Researcher: The target is the ACT domain-containing protein from Persicobacter, possibly one domain of it.
Target sequence: MEKQFWITLFTDEGDNTLKSITDTFLSQEINIQQMSAKESLIPSLMQYDILVNLNPSAIKALQKGLSKLNTVHKALSYEPKEKSSSNTREKIKVALKAVVRKKQMIPMLSAS
Starting nanobody, numbered straight along the chain: EVQLVESGGGLVQAGGSLRLSCVASGITVSKHFLAWYRQPPGNERDWVATIYRGITVYADSVKGRFTVSRDNAKNTLYLQMNSLEPEDTATYYCWDSDNKIWGQGTLVTVSS

The two are predicted to dock like this:
Amino acid sequence: MEKQFWITLFTDEGDNTLKSITDTFLSQEINIQQMSAKESLIPSLMQYDILVNLNPSAIKALQKGLSKLNTVHKALSYEPKEKSSSNTREKIKVALKAVVRKKQMIPMLSAS
Amino acid sequence: EVQLVESGGGLVQAGGSLRLSCVASGITVSKHFLAWYRQPPGNERDWVATIYRGITVYADSVKGRFTVSRDNAKNTLYLQMNSLEPEDTATYYCWDSDNKIWGQGTLVTVSS
Repeated sequence: MEKQFWITLFTDEGDNTLKSITDTFLSQEINIQQMSAKESLIPSLMQYDILVNLNPSAIKALQKGLSKLNTVHKALSYEPKEKSSSNTREKIKVALKAVVRKKQMIPMLSAS
Repeated sequence: EVQLVESGGGLVQAGGSLRLSCVASGITVSKHFLAWYRQPPGNERDWVATIYRGITVYADSVKGRFTVSRDNAKNTLYLQMNSLEPEDTATYYCWDSDNKIWGQGTLVTVSS
């Protein structure tokens, strides 16, 4: 039985990121109902919000596949009723902080 | 030679609708990564929407109000803009990411 899920991705900017995300969904034959993007609060980091319809058992495999894309730093999924909840907002904040911490460490180590 | 020509801009009242066209030559619209951008007066170009492999992606600020479509027989990309607001006032550009080519733009003015 298919259900709707929201997926939030934190990614690098650029057309190649969008191409890779789209290709991943199409290769898994996943129906995308809506897809939108905005700049995150952190410069150079994009936030994609994707509404999909899929079997709940497939959501983890999809998240794993998206996380393997070089330009995708984090993937979260949640049900539509949860999108505005305080729990979901907290999960998104934690995920964003983790991506920021990782990016800050990587540039500092490379610059030495 | 690749060319993109936008048309359909004009003056429209807030809450109104307008459809923009981008006629392409030198490429096949259905096979390319194409996007709409807009440049508000005195500001930088902002991404509006992309179409790639039949999947459309929208900037968060326009989702639910704007729709991208293609007419392959006319080799034309469309942007249907509904529920227009004064902040939608901008010069709208068609972009081909594969060839790095911009159109010349079409001005949309939304009055309150």
Every structure and binding effect we discuss is a model's prediction, not an experimental finding. The first candidate makes two edits in CDR2, the binder's second loop: I to W at position 55 and Y to M at position 58. In the template, I55 sits against the target's T22, L26 and I32, while the backbone of Y58 hydrogen-bonds with the backbone of M35 and A37. What is the likely consequence for target engagement?

Modeller: Probably much weaker engagement. The model no longer settles on a placement for the binder, so there are no new contacts to describe. One possible reason is size: tryptophan is much bulkier than the isoleucine it replaces. The starting design stays the template.

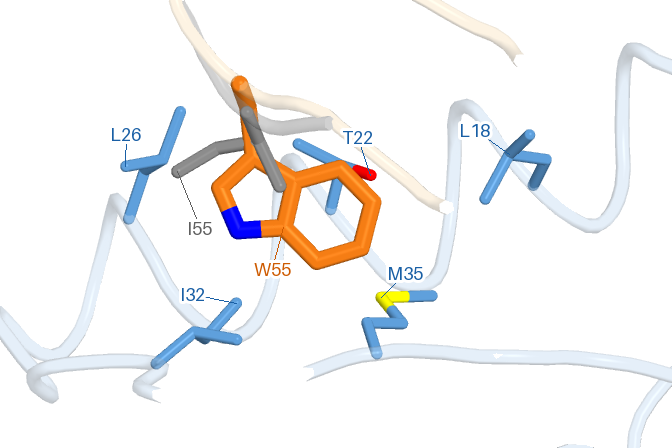
I55W laid onto the earlier design's pose, near target residues L18, T22, L26, I32 and M35; old side chain gray, new one orange, target blue. These views use one predicted model apiece and draw its polar contacts as dashes; some don't hold up in repeat predictions, and the text doesn't count them.

Researcher: Next, Y to F at position 52 and Y to W at position 58, both in CDR2. Y52 rests on the target's K19, T22 and D23 and hydrogen-bonds to D23; Y58 makes its backbone bonds to M35 and A37. Would this pair be a step backward?

Modeller: Yes, predicted binding worsens by a wide margin, and the binder's position becomes uncertain. Phenylalanine has no hydroxyl, so it cannot keep the bond to D23, which may be part of the loss. The template is unchanged.

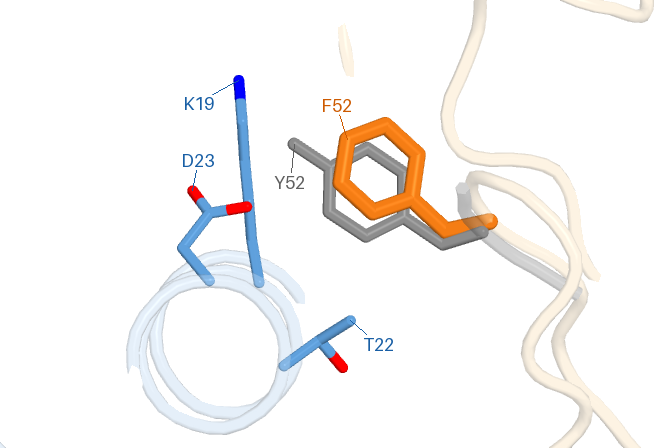
Y52F beside target residues K19, T22 and D23.

Researcher: A gentler-looking candidate: I to L at position 55, which touches T22, L26 and I32, and Y to F at position 58, with its backbone bonds to M35 and A37. Would the binder hold the target more firmly?

Modeller: No, far less firmly, by the model's reckoning. Again it finds no placement it trusts. Both edits are chemically modest, and the contacts don't explain so large a drop. The template stays put.

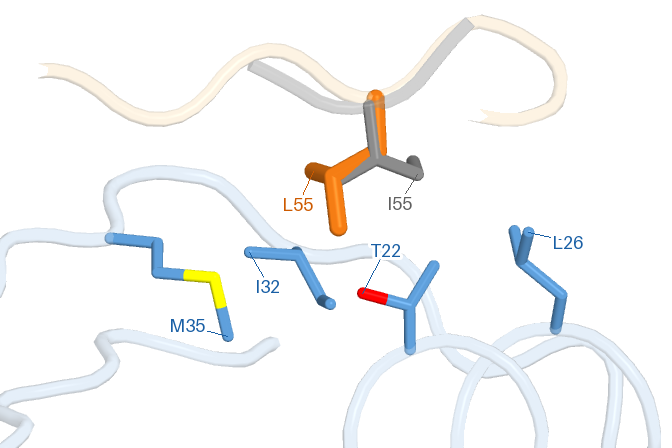
I55L beside target residues T22, L26, I32 and M35.

Researcher: Now Y to R at position 52, which contacts K19, T22 and D23, with D to Y at position 98 in CDR3, the third loop. D98 forms a salt bridge with the target's K19. What follows for engagement?

Modeller: Probably much weaker engagement, with no dependable pose. Arginine at 52 brings a positive charge close to K19, also positive, and that repulsion may hurt. We keep the template.

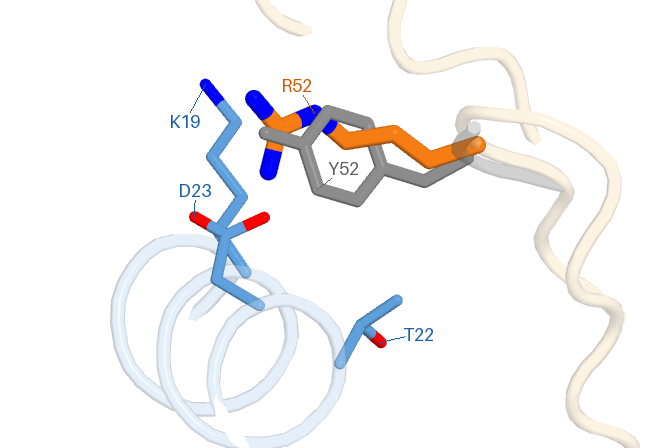
Y52R laid onto the earlier design's pose, near target residues K19, T22 and D23.

Researcher: The next candidate has A to W at position 59, late in CDR2, and W to H at position 95 in CDR3. A59 only grazes the target's A37, and W95 only grazes D15. A step backward?

Modeller: No, a step forward, and a large one in the predictions. W59 now lies against A37, K38, E39 and M46, and nearby V57 gains contact with Y48. H95 has no lasting contact. The broad aromatic side chain probably covers surface that alanine cannot reach, though the edit at 95 may also matter. Both edits enter the template.

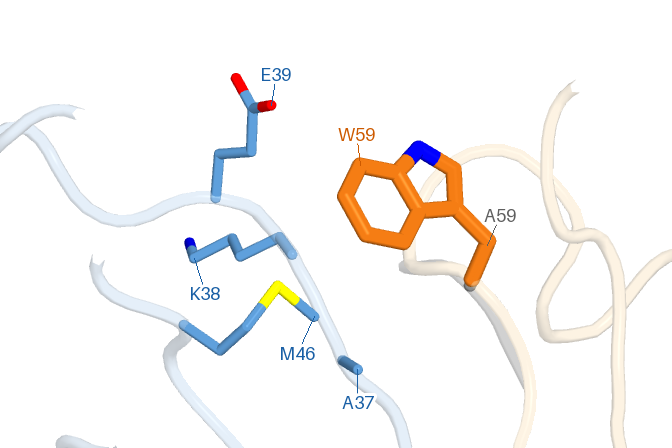
A59W beside target residues A37, K38, E39 and M46.

Researcher: On that template, R to L at position 53 and T to S at position 56, both in CDR2. R53 pairs its charge with D23 and touches L26; T56 lightly brushes M35. Does the binder hold more firmly?

Modeller: No, much less firmly, the model suggests, and the pose is lost. Leucine carries no charge, so it cannot pair with D23, a plausible contributor. The template keeps R53 and T56.

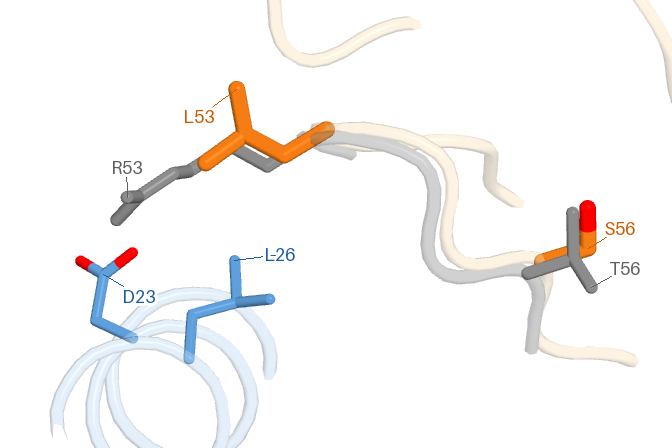
R53L and T56S, with target residues D23 and L26.

Researcher: What about V to L at position 57 and W to A at position 59? V57 lies on L18, M35, S36 and Y48; W59 covers A37, K38, E39 and M46.

Modeller: Probably much weaker engagement, without a reliable placement. Alanine is too small to replace tryptophan's broad contact, which likely contributes, but the leucine edit is not tested separately. The template stands.

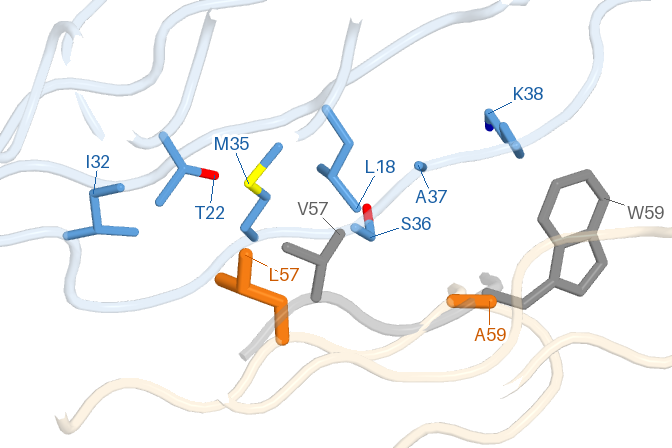
V57L and W59A, with target residues L18, T22, I32, M35, S36, A37 and K38.

Researcher: Next, F to L at position 33 in CDR1, the first loop, and T to D at position 56. F33 packs against D15, L18 and K19; T56 grazes M35. Is this a step backward?

Modeller: Yes, predicted binding is plainly worse. L33 keeps D15 and K19 but loses L18, D56 still only grazes M35, and V57 loses Y48. Leucine lacks the aromatic ring, which may be why it covers less. The template is retained.

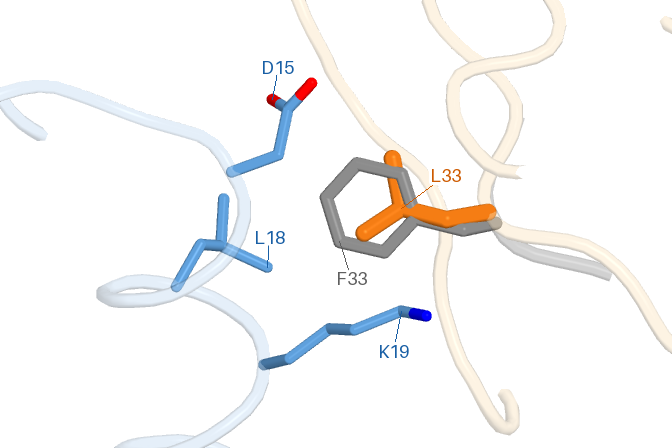
F33L beside target residues D15, L18 and K19.

Researcher: Then R to H at position 53, which pairs with D23 and touches L26, and Y to L at position 58, with its backbone bonds to M35 and A37. A firmer hold?

Modeller: No, a far weaker one is predicted. H53 still touches L26 but loses the salt bridge with D23, and L58 keeps both backbone bonds. The lost charge pairing, with nothing gained in exchange, may be one cause. No edit is carried forward.

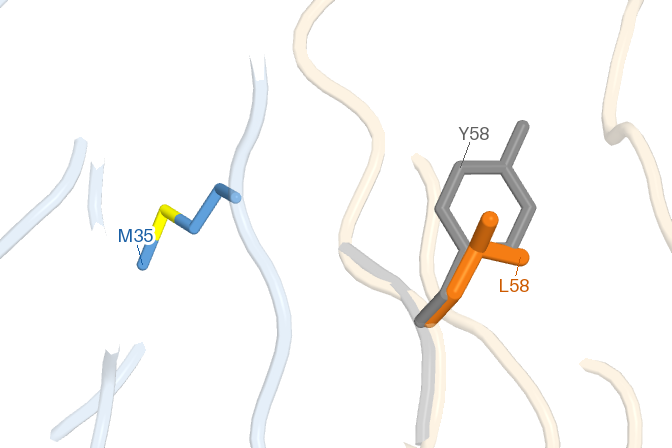
Y58L beside target residue M35.

Researcher: Another CDR2 pair: Y to H at position 52 and G to R at position 54. Y52 touches K19, T22 and D23, with a hydrogen bond to D23; G54 has no steady contact. What is the likely effect on engagement?

Modeller: Probably stronger engagement, by a clear margin. H52 contacts K19, T22 and L26 and hydrogen-bonds to T22. R54 touches L26, and its side chain hydrogen-bonds to the backbone of I30. Y37, in the framework, gains a hydrogen bond to D15, while R53 loses its salt bridge with D23. Arginine's long side chain probably offers reach that glycine lacks, but the two edits aren't separated. Both join the template.

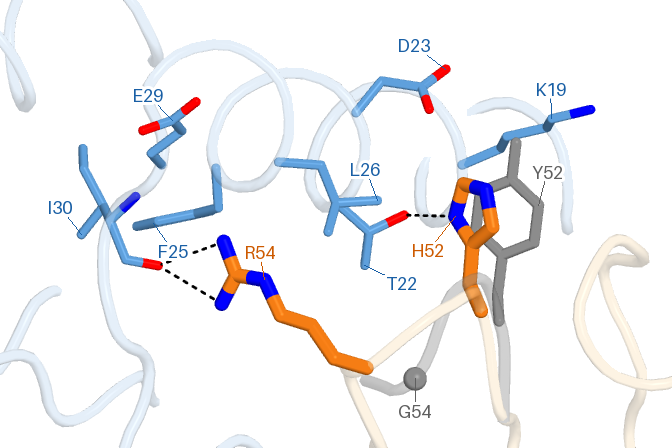
Y52H and G54R, with target residues K19, T22, D23, F25, L26, E29 and I30.

Researcher: On the updated template, Y to F at position 58, which bonds through its backbone to M35 and A37, and D to Y at position 98, which pairs with K19. A step backward?

Modeller: No, more like standing still, according to the model. F58 keeps both backbone bonds, and phenylalanine's similarity to tyrosine may help. Y98 has no steady contact, and Y37 loses its bond to D15; the contacts don't show why those losses cost so little. The template keeps Y58 and D98.

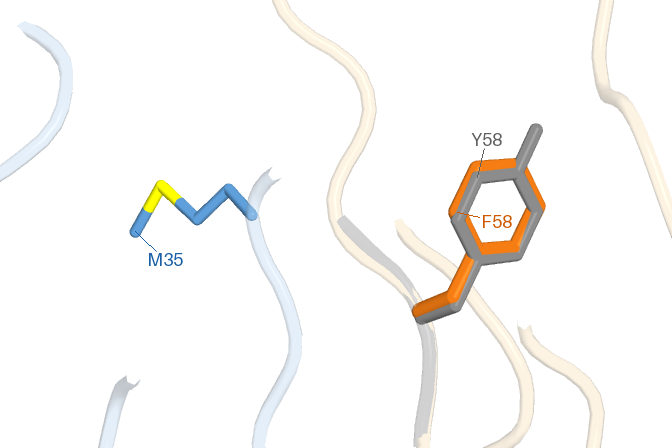
Y58F beside target residue M35.

Researcher: Now F to M at position 33, which packs on D15, L18 and K19, and H to R at position 52, which touches K19, T22 and L26 and bonds to T22. Does the hold tighten?

Modeller: No, it loosens greatly in the predictions, and no placement is trustworthy. As with the earlier arginine at 52, added positive charge near K19 is a likely problem. The template is unaltered.

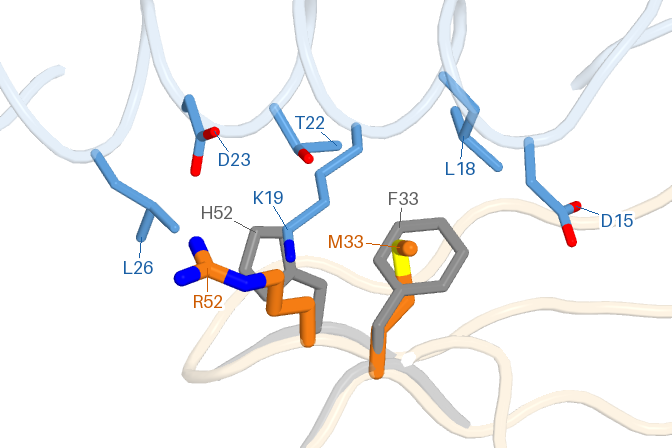
F33M and H52R laid onto the earlier design's pose, near target residues D15, L18, K19, T22, D23 and L26.

Researcher: Two aspartates next: T to D at position 56, which grazes M35, and Y to D at position 58, which bonds through its backbone to M35 and A37. What happens to engagement?

Modeller: Probably much weaker engagement, with the pose unresolved. Placing negative charge beside the nonpolar M35 may be unfavorable. Neither edit is kept.

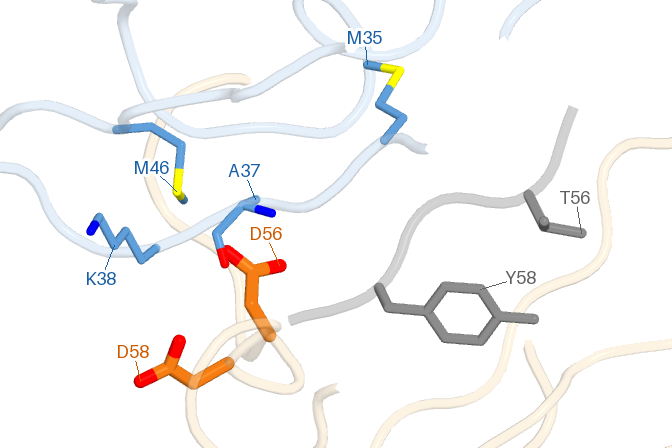
T56D and Y58D laid onto the earlier design's pose, near target residues M35, A37, K38 and M46.

Researcher: F to M at position 33, against D15, L18 and K19, now comes with I to T at position 55, against T22, L26 and I32. Would that be a step backward?

Modeller: Yes, a large one in predicted binding, and the model can't place the binder with confidence. Threonine is more polar than isoleucine, so it may suit L26 and I32 less well. The template holds.

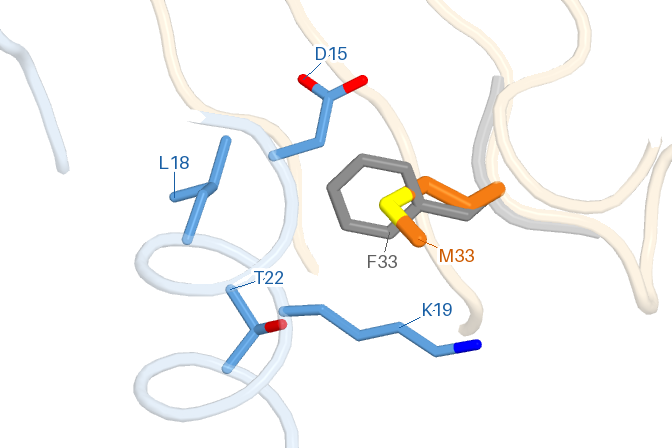
F33M laid onto the earlier design's pose, near target residues D15, L18, K19 and T22.

Researcher: And F to N at position 33, with the same three contacts, plus R to H at position 54, which touches L26 and bonds to the backbone of I30? A firmer grip?

Modeller: No, a much looser one is expected. N33 has no steady contact, and H54 only grazes L26. V57 loses Y48, and S97 in CDR3 loses its contact and hydrogen bond with D15. Small, polar asparagine is probably a poor substitute for an aromatic ring against L18. The template remains.

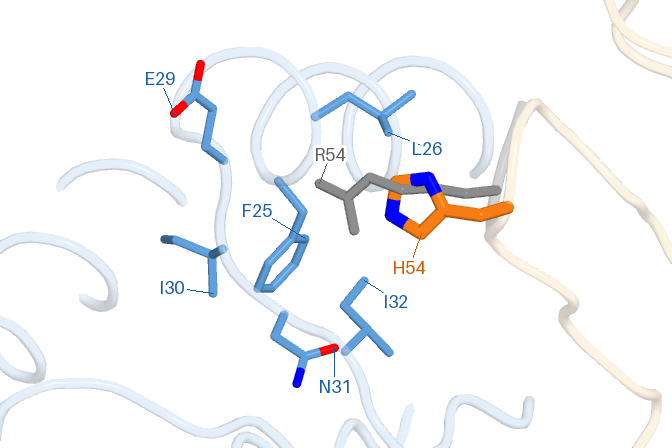
R54H beside target residues F25, L26, E29, I30, N31 and I32.

Researcher: Next, I to V at position 55, touching T22, L26 and I32, and H to F at position 95, which grazes D15. What is the likely consequence?

Modeller: Probably much weaker engagement. V55 keeps all three contacts and F95 still grazes D15, so the edited positions don't explain the result. The losses appear elsewhere: F33 leaves D15, and H52 loses K19 and its bond to T22. The template is untouched.

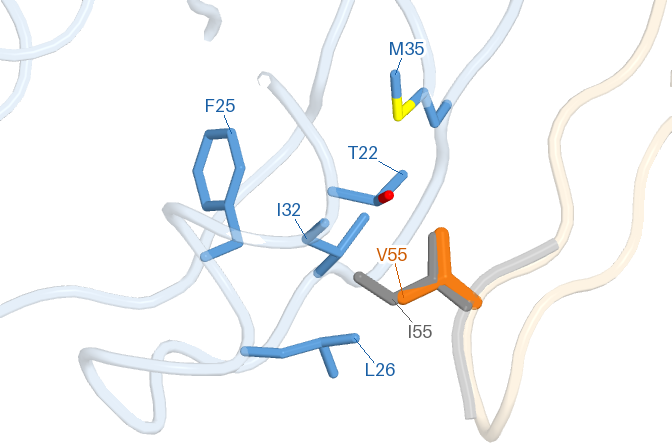
I55V beside target residues T22, F25, L26, I32 and M35.

Researcher: Y to R at position 58, with its backbone bonds to M35 and A37, and S to D at position 97, which contacts and hydrogen-bonds to D15. A step backward?

Modeller: Yes, predicted binding falls sharply. R58 keeps only the A37 bond. D97 leaves D15 and grazes K19, F33 also leaves D15, and H52 loses K19 and L26. Repulsion between aspartate 97 and the target's D15 may contribute. Both edits are dropped.

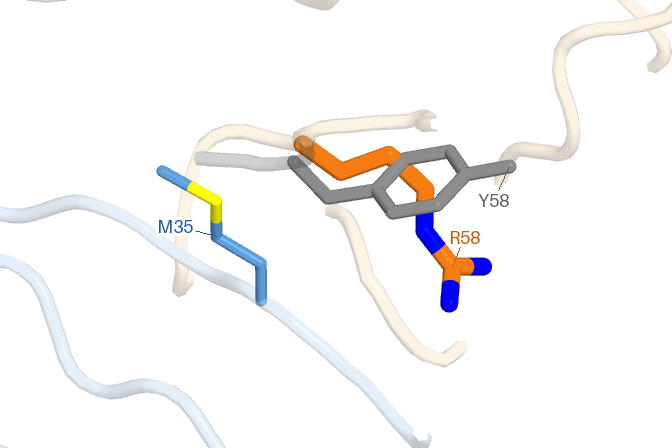
Y58R beside target residue M35.

Researcher: F to W at position 33, against D15, L18 and K19, with I to E at position 55, against T22, L26 and I32. Does the binder hold more firmly?

Modeller: No, far less firmly, the model predicts, and the pose dissolves. A charged glutamate is probably ill suited to nonpolar L26 and I32. The template stays as it was.

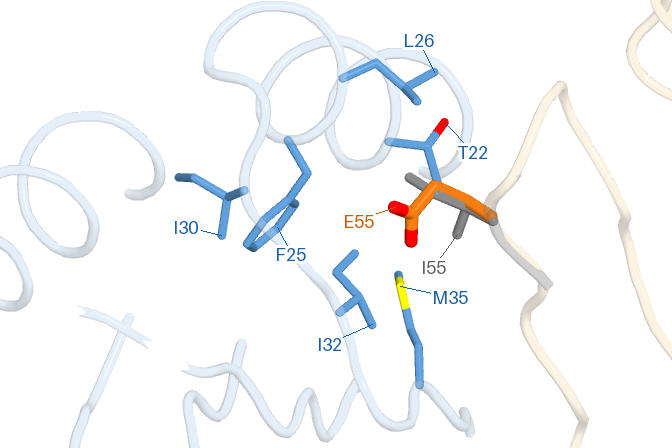
I55E laid onto the earlier design's pose, near target residues T22, F25, L26, I30, I32 and M35.

Researcher: Which design is the overall best?

Modeller: The one with H52, R54, W59 and H95, predicted to bind far better than the start.
Final sequence: EVQLVESGGGLVQAGGSLRLSCVASGITVSKHFLAWYRQPPGNERDWVATIHRRITVYWDSVKGRFTVSRDNAKNTLYLQMNSLEPEDTATYYCHDSDNKIWGQGTLVTVSS

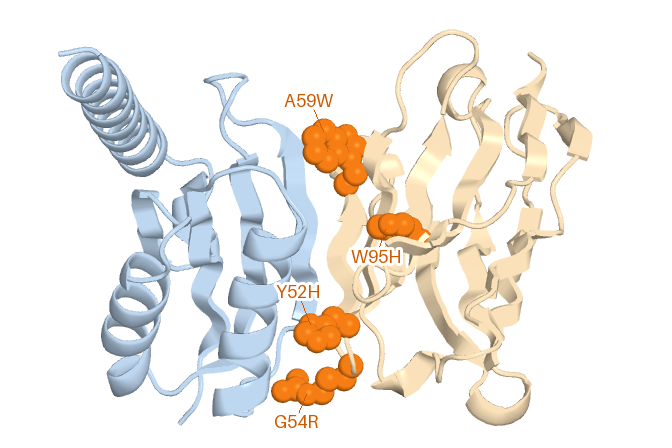
The whole final complex, target pale blue and binder pale orange, with the side chains that differ from the start as orange spheres.

Researcher: So what does this target want from a binder?

Modeller: The predictions favor a broad aromatic at 59, spread over A37, K38, E39 and M46. Tryptophan arrives there with a large gain, and returning to alanine accompanies a large loss, though each time with a second edit.

At 33, they favor phenylalanine against D15, L18 and K19. Leucine, methionine, asparagine and tryptophan all sit in weaker candidates, but never alone, so tryptophan's own effect is open. At 55, isoleucine suits T22, L26 and I32; larger, smaller, polar and charged replacements all appear in losing pairs.

Position 52 seems to want a ring that can also hydrogen-bond, such as histidine or tyrosine. Arginine beside K19 fares badly twice. At 54, a long arginine reaches L26 and I30. At 53, keep arginine: it still touches L26 even without its salt bridge to D23.

Position 58 works through its backbone to M35 and A37. Phenylalanine looks tolerable on the later template, while aspartate, arginine and leucine come with large losses. At 97, small, polar serine suits D15 better than aspartate seems to. The pairing of D98 with K19 looks dispensable, since losing it alongside Y58F changes little.

Avoid, then, charge against the nonpolar patch of L26 and I32, extra positive charge near K19, and negative charge near D15. Because every candidate carries two edits, these are leanings, not isolated effects.